The binder covers a surface where strands, loops and a helix meet, with aromatic side chains bordered by acidic and polar ones. It belongs to a Williamsia protein containing an Activator of Hsp90 ATPase homologue 1/2-like C-terminal domain.

Target sequence: MTDTATREFTIVREFAARPEVVFDAWVDSDQASQWMGPEGFTMPRDRMYGEGRPGGEYGGVVVGPNGEEFASRGVYREVSRPERLVFSWGDPTDAESVSVCTVTFVESSPGTTTMTFHLLAPGPLSSDDGAKGGWGSSFDKLHRFVEAAS

Starting minibinder, 85 residues: HKLTSEELNEEIFKRLFKLISKIYKDKNSARKLNVYMLLYEQKPDTPKGRRFLEKKVKELEKRAEAGEKLTAEDFIKLAEELEEQ

This is the structural model for those sequences.
């Protein structure tokens, strides 16, 4: 093992919705634009591009509460509705900037889903660059979005 | 009109965004968002916390102006210090 470390974390969330519902909230840009981005941030639909297909590039812009813009882009690696989504997050031309996100959707009881989000990125294991907090905050919005849709 | 915590922090977080953007150009925007959010989640909700943050941002600005290359660790450390406030 080299001196270079990786950073990884997992977030687990429960939804009172079928796996298809939660999965589609990720891959449907009309839905994703309504919840992606941490609390107080937005992801304007008209700046999003791409579709949930393996090998397909996706992108958009996360906009902060003061108008700060954060380009968001990556590549879908696996899109297996409704169980599993794998995508890279970061500039695909810069491997050191790319996180690999794996999301699984398991029906935990009738009409409910356990979503497991795993992120693996370059960097020291002890470093926290805000990714867990940011994704966790986004998932609070996802929970409210899925509840409103049901 | 009384200002919210977000409004009271607006100017200082714009300055933080500028500093962070020097580390992470467009090709690293995901990491820029992550580091910015780390600080944003710890935004102060008291005048004492805001004065502390102002002092720290001025220190970072002076280091950058002097030619020092700031890193993500500088901002991660700041977020830890804010959490302690």
């Amino acid at each position: 093992m080299t001196d270079t470390a990786t950073r990884e974390f997992t977030i687990v969330r429960e939804f009172a919705a079928r796996p298809e519902v939660v999965f589609d909230a990720w891959v449907d840009s009309d839905q994703a634009s309504q919840w992606m981005g941490p609390e107080g941030f937005t992801m304007p639909r008209d700046r999003m591009y791409g579709e949930g297909r393996p090998g397909g590039e996706y992108g958009g812009v996360v906009v902060g509460p003061n108008g700060e813009e954060f380009a968001s882009r990556g590549v879908y690696r696996e899109v297996s509705r409704p169980e599993r989504l794998v995508f890279s997050w970061g500039d695909p031309t810069d491997a050191e900037s790319v996180s690999v996100c794996t999301v699984t959707f398991v029906e935990s009881s009738p009409g409910t889903t356990t979503m497991t989000f795993h992120l693996l990125a370059p960097g020291p294991l002890s470093s926290d660059d805000g990714a867990k907090g940011g994704w966790g905050s986004s998932f609070d919005k996802l929970h409210r979005f899925v509840e409103a849709a049901s | 009109h009384k200002l919210t915590s977000e409004e009271l922090n607006e100017e200082i977080f714009k300055r933080l965004f500028k500093l962070i953007s020097k580390i992470y150009k467009d090709k690293n925007s995901a990491r820029k968002l992550n580091v910015y959010m780390l600080l944003y989640e710890q935004k102060p909700d008291t005048p004492k916390g805001r004065r502390f943050l102002e002092k720290k941002v001025k220190e970072l600005e002076k280091r950058a102006e002097a030619g020092e290359k700031l890193t993500a660790e500088d901002f991660i450390k700041l977020a830890e210090e804010l959490e302690e406030q």

All structures and binding effects here are computed, and only experiments could confirm them. Mutations are always in the binder. Each design is built on and compared with the reference, the best design so far, initially the starting sequence.

Q: Binder A30 touches target W89, Y36 meets target F41 and F70 and hydrogen-bonds to E68, and L38 lies against target D129 and G130. What does A30->K + Y36->E + L38->A do?

A: Predicted binding is greatly reduced, and the binder cannot be placed reliably. Trading an aromatic ring for a carboxylate beside target E68 may contribute, but no mutation is isolated.

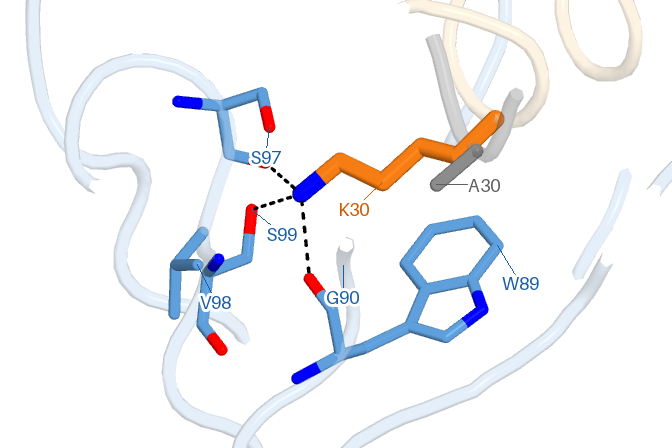
A30->K near target W89, G90 and S97, with the old side chain gray, the new one orange and target residues blue. Dashes in these pictures mark polar contacts in a single prediction; the description keeps to bonds found in a majority of the models.

Q: Binder K27, A30 and I76 contact target D91, W89 and D129, respectively. How does K27->F + A30->I + I76->Y fare?

A: It is predicted to weaken binding. F27 keeps target D91, I30 adds target S72 and G90, and binder R31 gains target E96, but Y76 only grazes its loop. Aromatic rings may suit these acidic surroundings poorly.

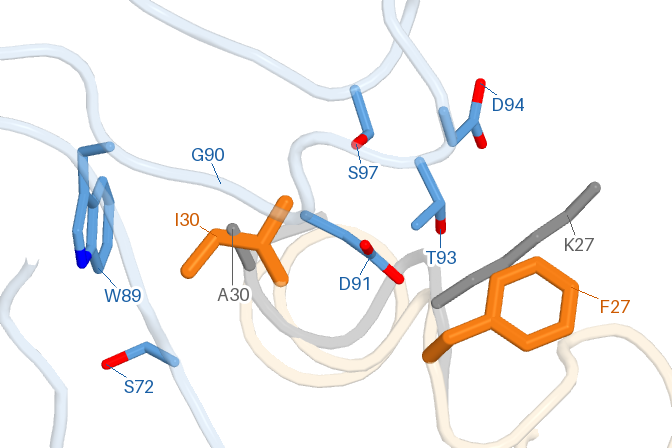
A30->I + K27->F near target S72, W89, G90 and D91.

Q: What about A30->S alone, where alanine meets target W89?

A: Predicted binding is essentially unchanged, so alanine stays. Serine keeps that contact and hydrogen-bonds to the target S97 backbone, perhaps only repaying the cost of taking its hydroxyl out of water.

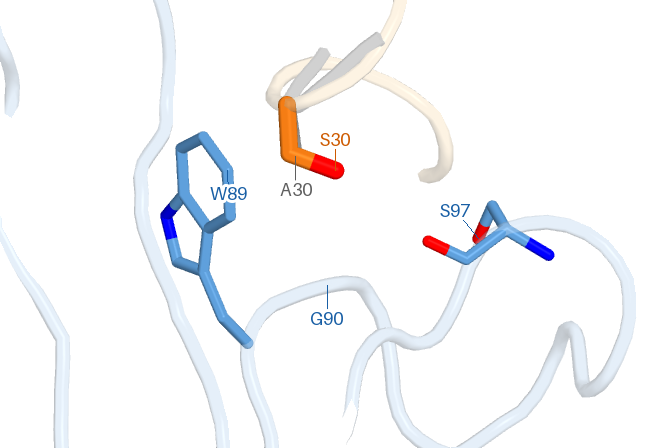
A30->S beside target W89, G90 and S97.

Q: In binder helix 2, M37 rests on target P38 and F41, and Y40 on target F41 and P65. What follows from M37->L + Y40->W?

A: Predicted binding is improved, and both enter the reference. The partners stay the same. The broader indole may cover the target's rings better, though the less flexible leucine could also help.

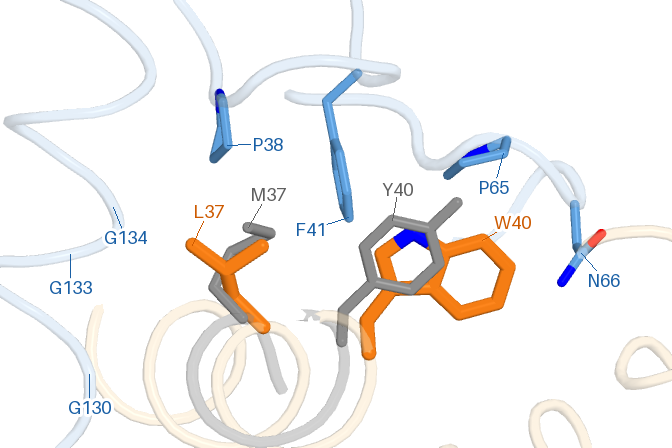
M37->L + Y40->W against target P38, F41 and P65.

Q: Binder N28 grazes target D91, A30 meets target W89, and E73 hydrogen-bonds to the target S126 backbone. What does N28->G + A30->E + E73->K do?

A: The set is predicted to be tolerated but is not kept. G28 and K73 make no lasting contact, while E30 touches target W89 and G90 and hydrogen-bonds to the R73 backbone. Binder N34 gains target D129. Gains and losses may cancel.

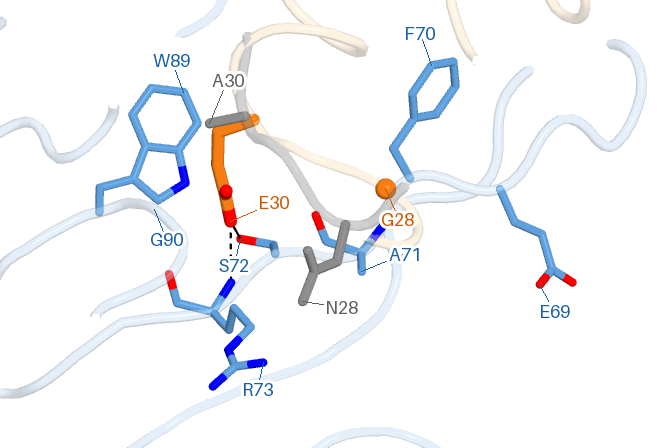
A30->E + N28->G near target R73, W89 and G90.

Q: Binder loop residue N28 only brushes target D91. Does N28->D matter?

A: Predicted binding holds level, and the reference stands. Aspartate just skims target S97, probably too loosely for its charge to count.

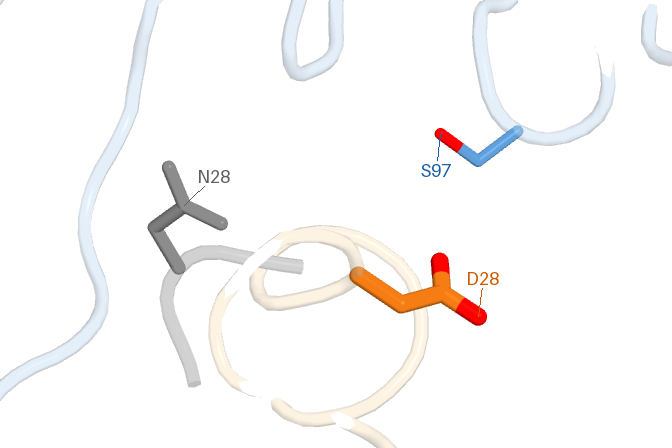
N28->D near target S97, with the old binder overlaid on the new pose.

Q: In binder helix 1, E10 contacts target N66, and F13 lightly touches target N66 and E68. How does E10->Q + F13->H compare?

A: The pair is predicted to be damaging. Q10 adds a backbone-mediated hydrogen bond with target N66, while H13 brushes only N66. These contacts do not explain the decline.

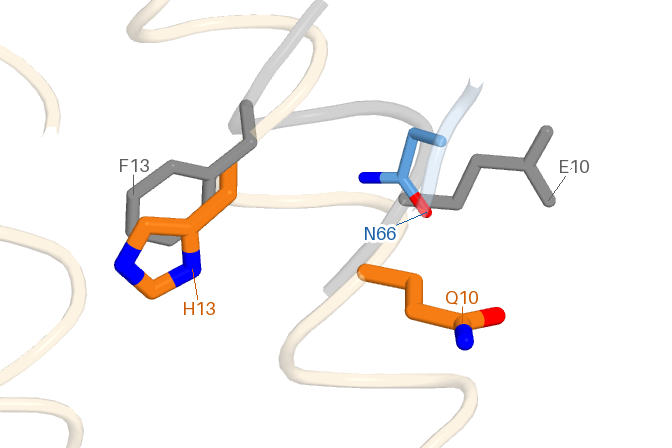
E10->Q + F13->H beside target N66.

Q: Binder F17 lies on target E68 and F70, R31 hydrogen-bonds to the target E96 backbone, and W40 covers target F41 and P65. What comes of F17->K + R31->T + W40->F?

A: It is predicted to weaken binding severely, leaving no trustworthy model of the complex. Reduced aromatic surface is a possible cause, but the effects cannot be separated here.

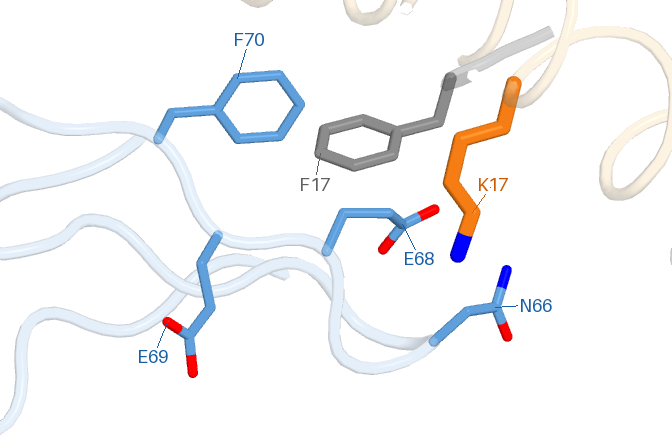
F17->K near target E68 and F70.

Q: Binder L38 now sits against target D128 and G130. What does L38->Q do?

A: It is predicted to be tolerated, without displacing the reference. Glutamine only skims target S127, D129 and G130, and binder L33 loses target V62. This polar loop apparently gains little from leucine.

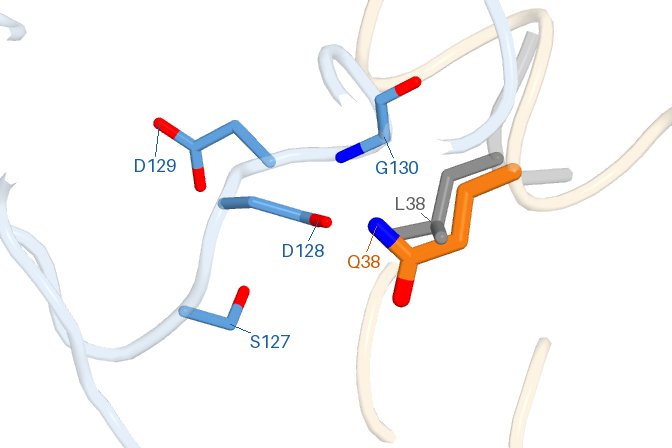
L38->Q along target S127 to G130.

Q: Binder E6 grazes target P65 and N66, and K32 leans on target F70. What about E6->L + K32->R?

A: Predicted binding is about the same, and neither is retained. L6 settles on target P65 and R32 keeps target F70, but binder E10 loses target N66, possibly an even trade.

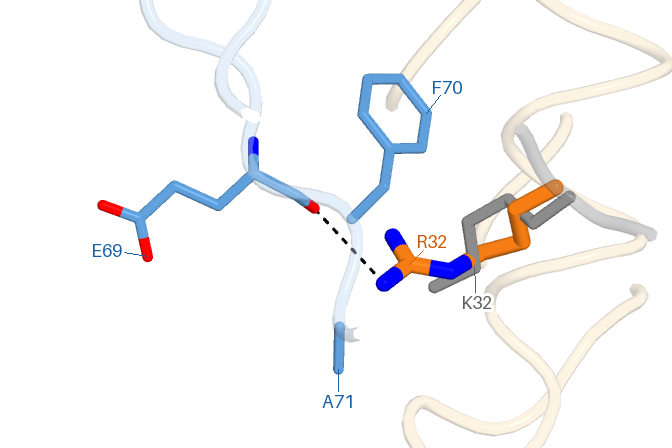
K32->R beside target E69, F70 and A71.

Q: Binder W40 spans target F41 and P65. What happens with W40->L?

A: Predicted binding is reduced. Leucine holds target F41 but misses P65, suggesting that this position needs reach as well as hydrophobicity.

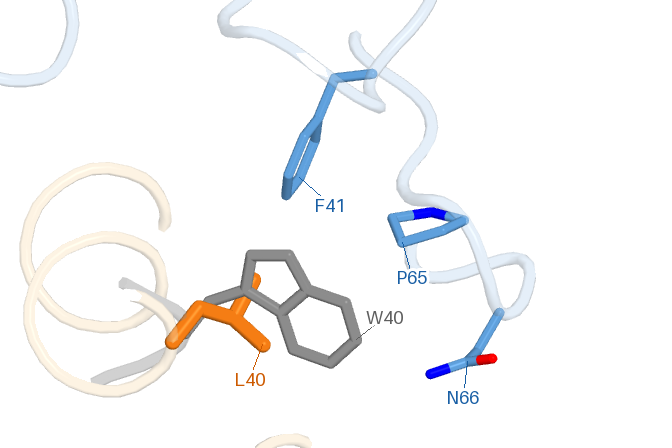
W40->L near target F41, P65 and N66.

Q: Binder E10 meets target N66, F17 contacts target E68 and F70, and K27 now brushes target A71. How does E10->D + F17->L + K27->F fare?

A: The combination is predicted to weaken binding. D10 hydrogen-bonds to target N66, L17 keeps the same partners, and F27 meets target D91. Both designs with K27->F suffer, perhaps from shielding that carboxylate from water, but neither isolates it.

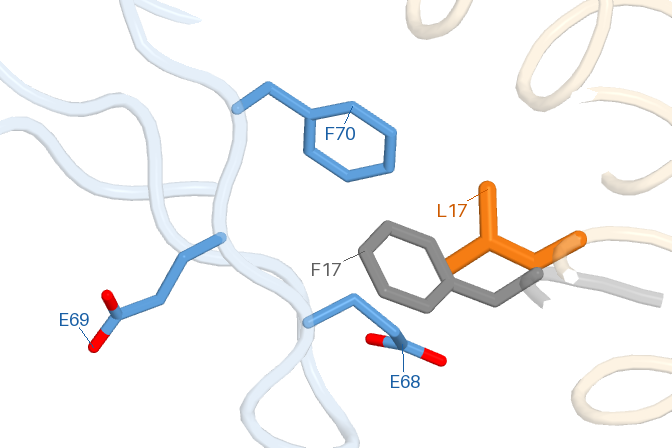
F17->L against target E68, E69 and F70.

Q: Binder E41, in helix 2, has no persistent target partner. What does E41->F do?

A: It is predicted to strengthen binding and joins the reference. The ring lies on target G133, G134 and S137, where glycines likely leave a flat helical surface open to it. Binder N34 gains a backbone-to-backbone hydrogen bond with target G130, which binder L37 also reaches. Binder L33 and L38 lose target F41 and G130, respectively.

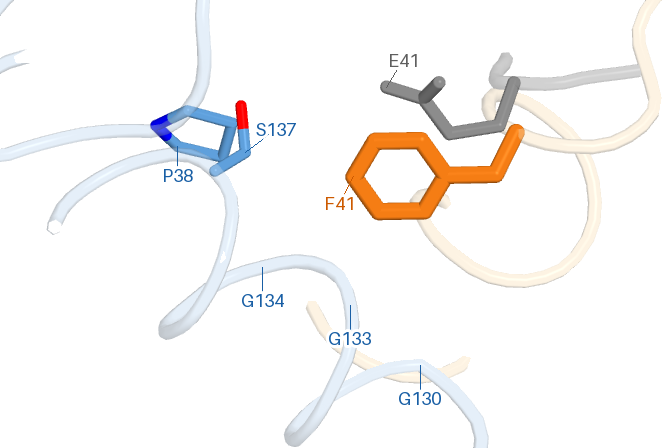
E41->F beside target G133, G134 and S137.

Q: Binder H1 has no stable target contact, while R31 touches target S97 and hydrogen-bonds to the E96 backbone. What follows from H1->Q + R31->T?

A: Predicted binding is effectively unchanged, and the reference stays. Q1 remains free, T31 grazes target S97 and L125, and binder N34 and L37 let go of target G130. The arginine seems dispensable, so its loss is a less likely culprit in F17->K + R31->T + W40->F.

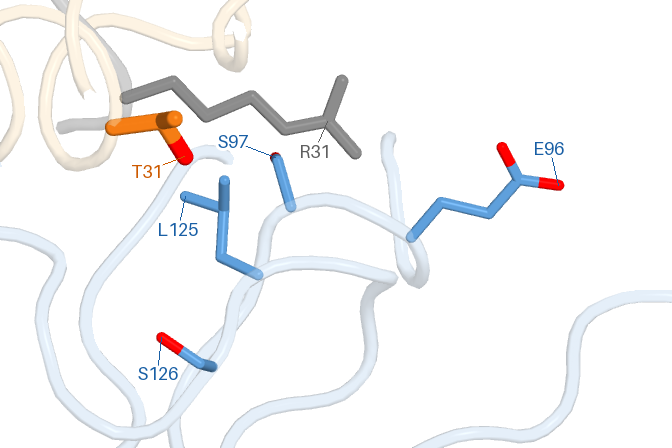
R31->T near target E96, S97 and L125.

Q: Binder loop residue Y24 makes no lasting target contact, and L33 sits against target F70 and W89. What does Y24->G + L33->K do?

A: Predicted binding is sharply reduced. K33 keeps the same neighbors, and binder L38 regains target G130, but binder K27, S29 and R31 lose their links to target D91, A71 and E96. A charge among aromatic rings is probably costly, and glycine may also loosen the loop.

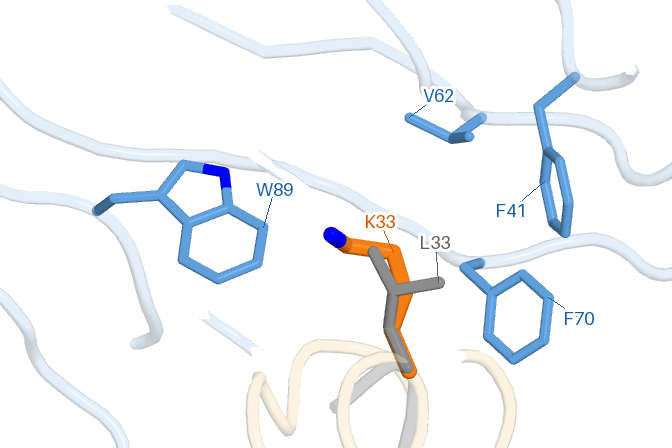
L33->K among target F41, V62, F70 and W89.

Q: Binder F17 contacts target E68 and F70, S29 meets target F70 and A71, and A30 touches target W89. How does F17->R + S29->E + A30->P compare?

A: It is predicted to be advantageous and becomes the reference. R17 keeps the old partners and hydrogen-bonds to the target E69 backbone. P30 covers target W89 and G90 and may steady the start of helix 2. E29 hydrogen-bonds to target S97, though close to the like charges of D91 and D94. Binder D26, also near target D91, forms a salt bridge with target R73, as binder R31 does with target D94, while binder K27, K32 and L37 lose contacts. The polar gains may outweigh these costs, but no single mutation can take the credit.

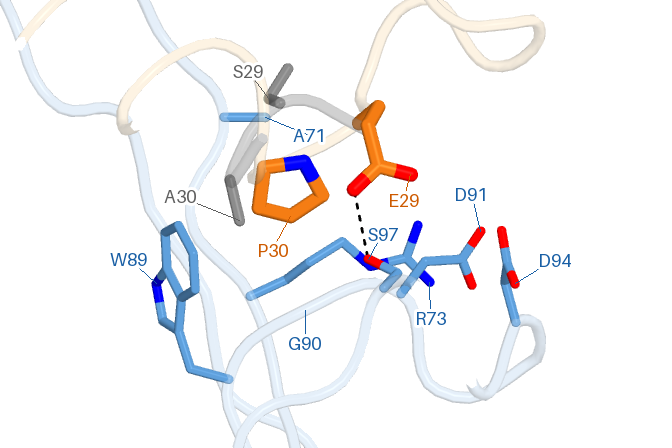
A30->P + S29->E near target W89, G90, D91, D94 and S97.

This is the best design overall, carrying F17->R + S29->E + A30->P + M37->L + Y40->W + E41->F, with predicted binding greatly improved over the start.

Final sequence: HKLTSEELNEEIFKRLRKLISKIYKDKNEPRKLNVYLLLWFQKPDTPKGRRFLEKKVKELEKRAEAGEKLTAEDFIKLAEELEEQ

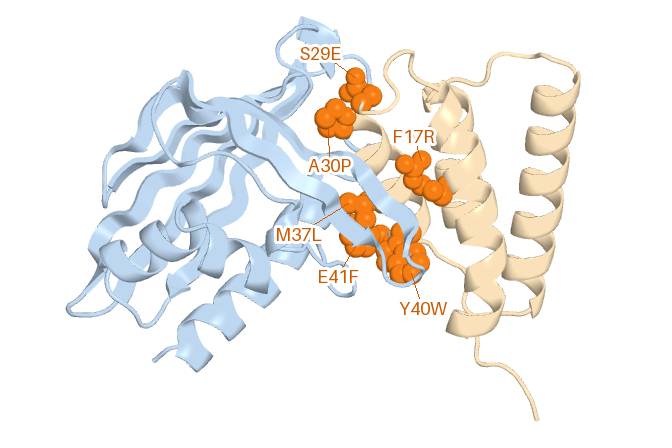
The final complex, target pale blue and binder pale orange, with side chains that differ from the start as orange spheres.

The predictions favor an interface carried by a largely hydrophobic face of binder helix 2. The clearest evidence supports a broad aromatic at binder position 40, spanning target F41 and P65, and phenylalanine at binder position 41, over target G133 and G134. Binder L33, Y36 and L37 cover the patch of target P38, F41, V62 and F70, although they are varied only in combinations.

Around this core, the models favor binder R17, E29 and P30 as a set, and accept polar replacements at binder positions 28, 30, 31 and 38. They argue against shrinking binder W40 to leucine and, less certainly, against charges at binder positions 33 and 36 or phenylalanine at 27. An extra hydrogen bond alone does not guarantee better predicted binding.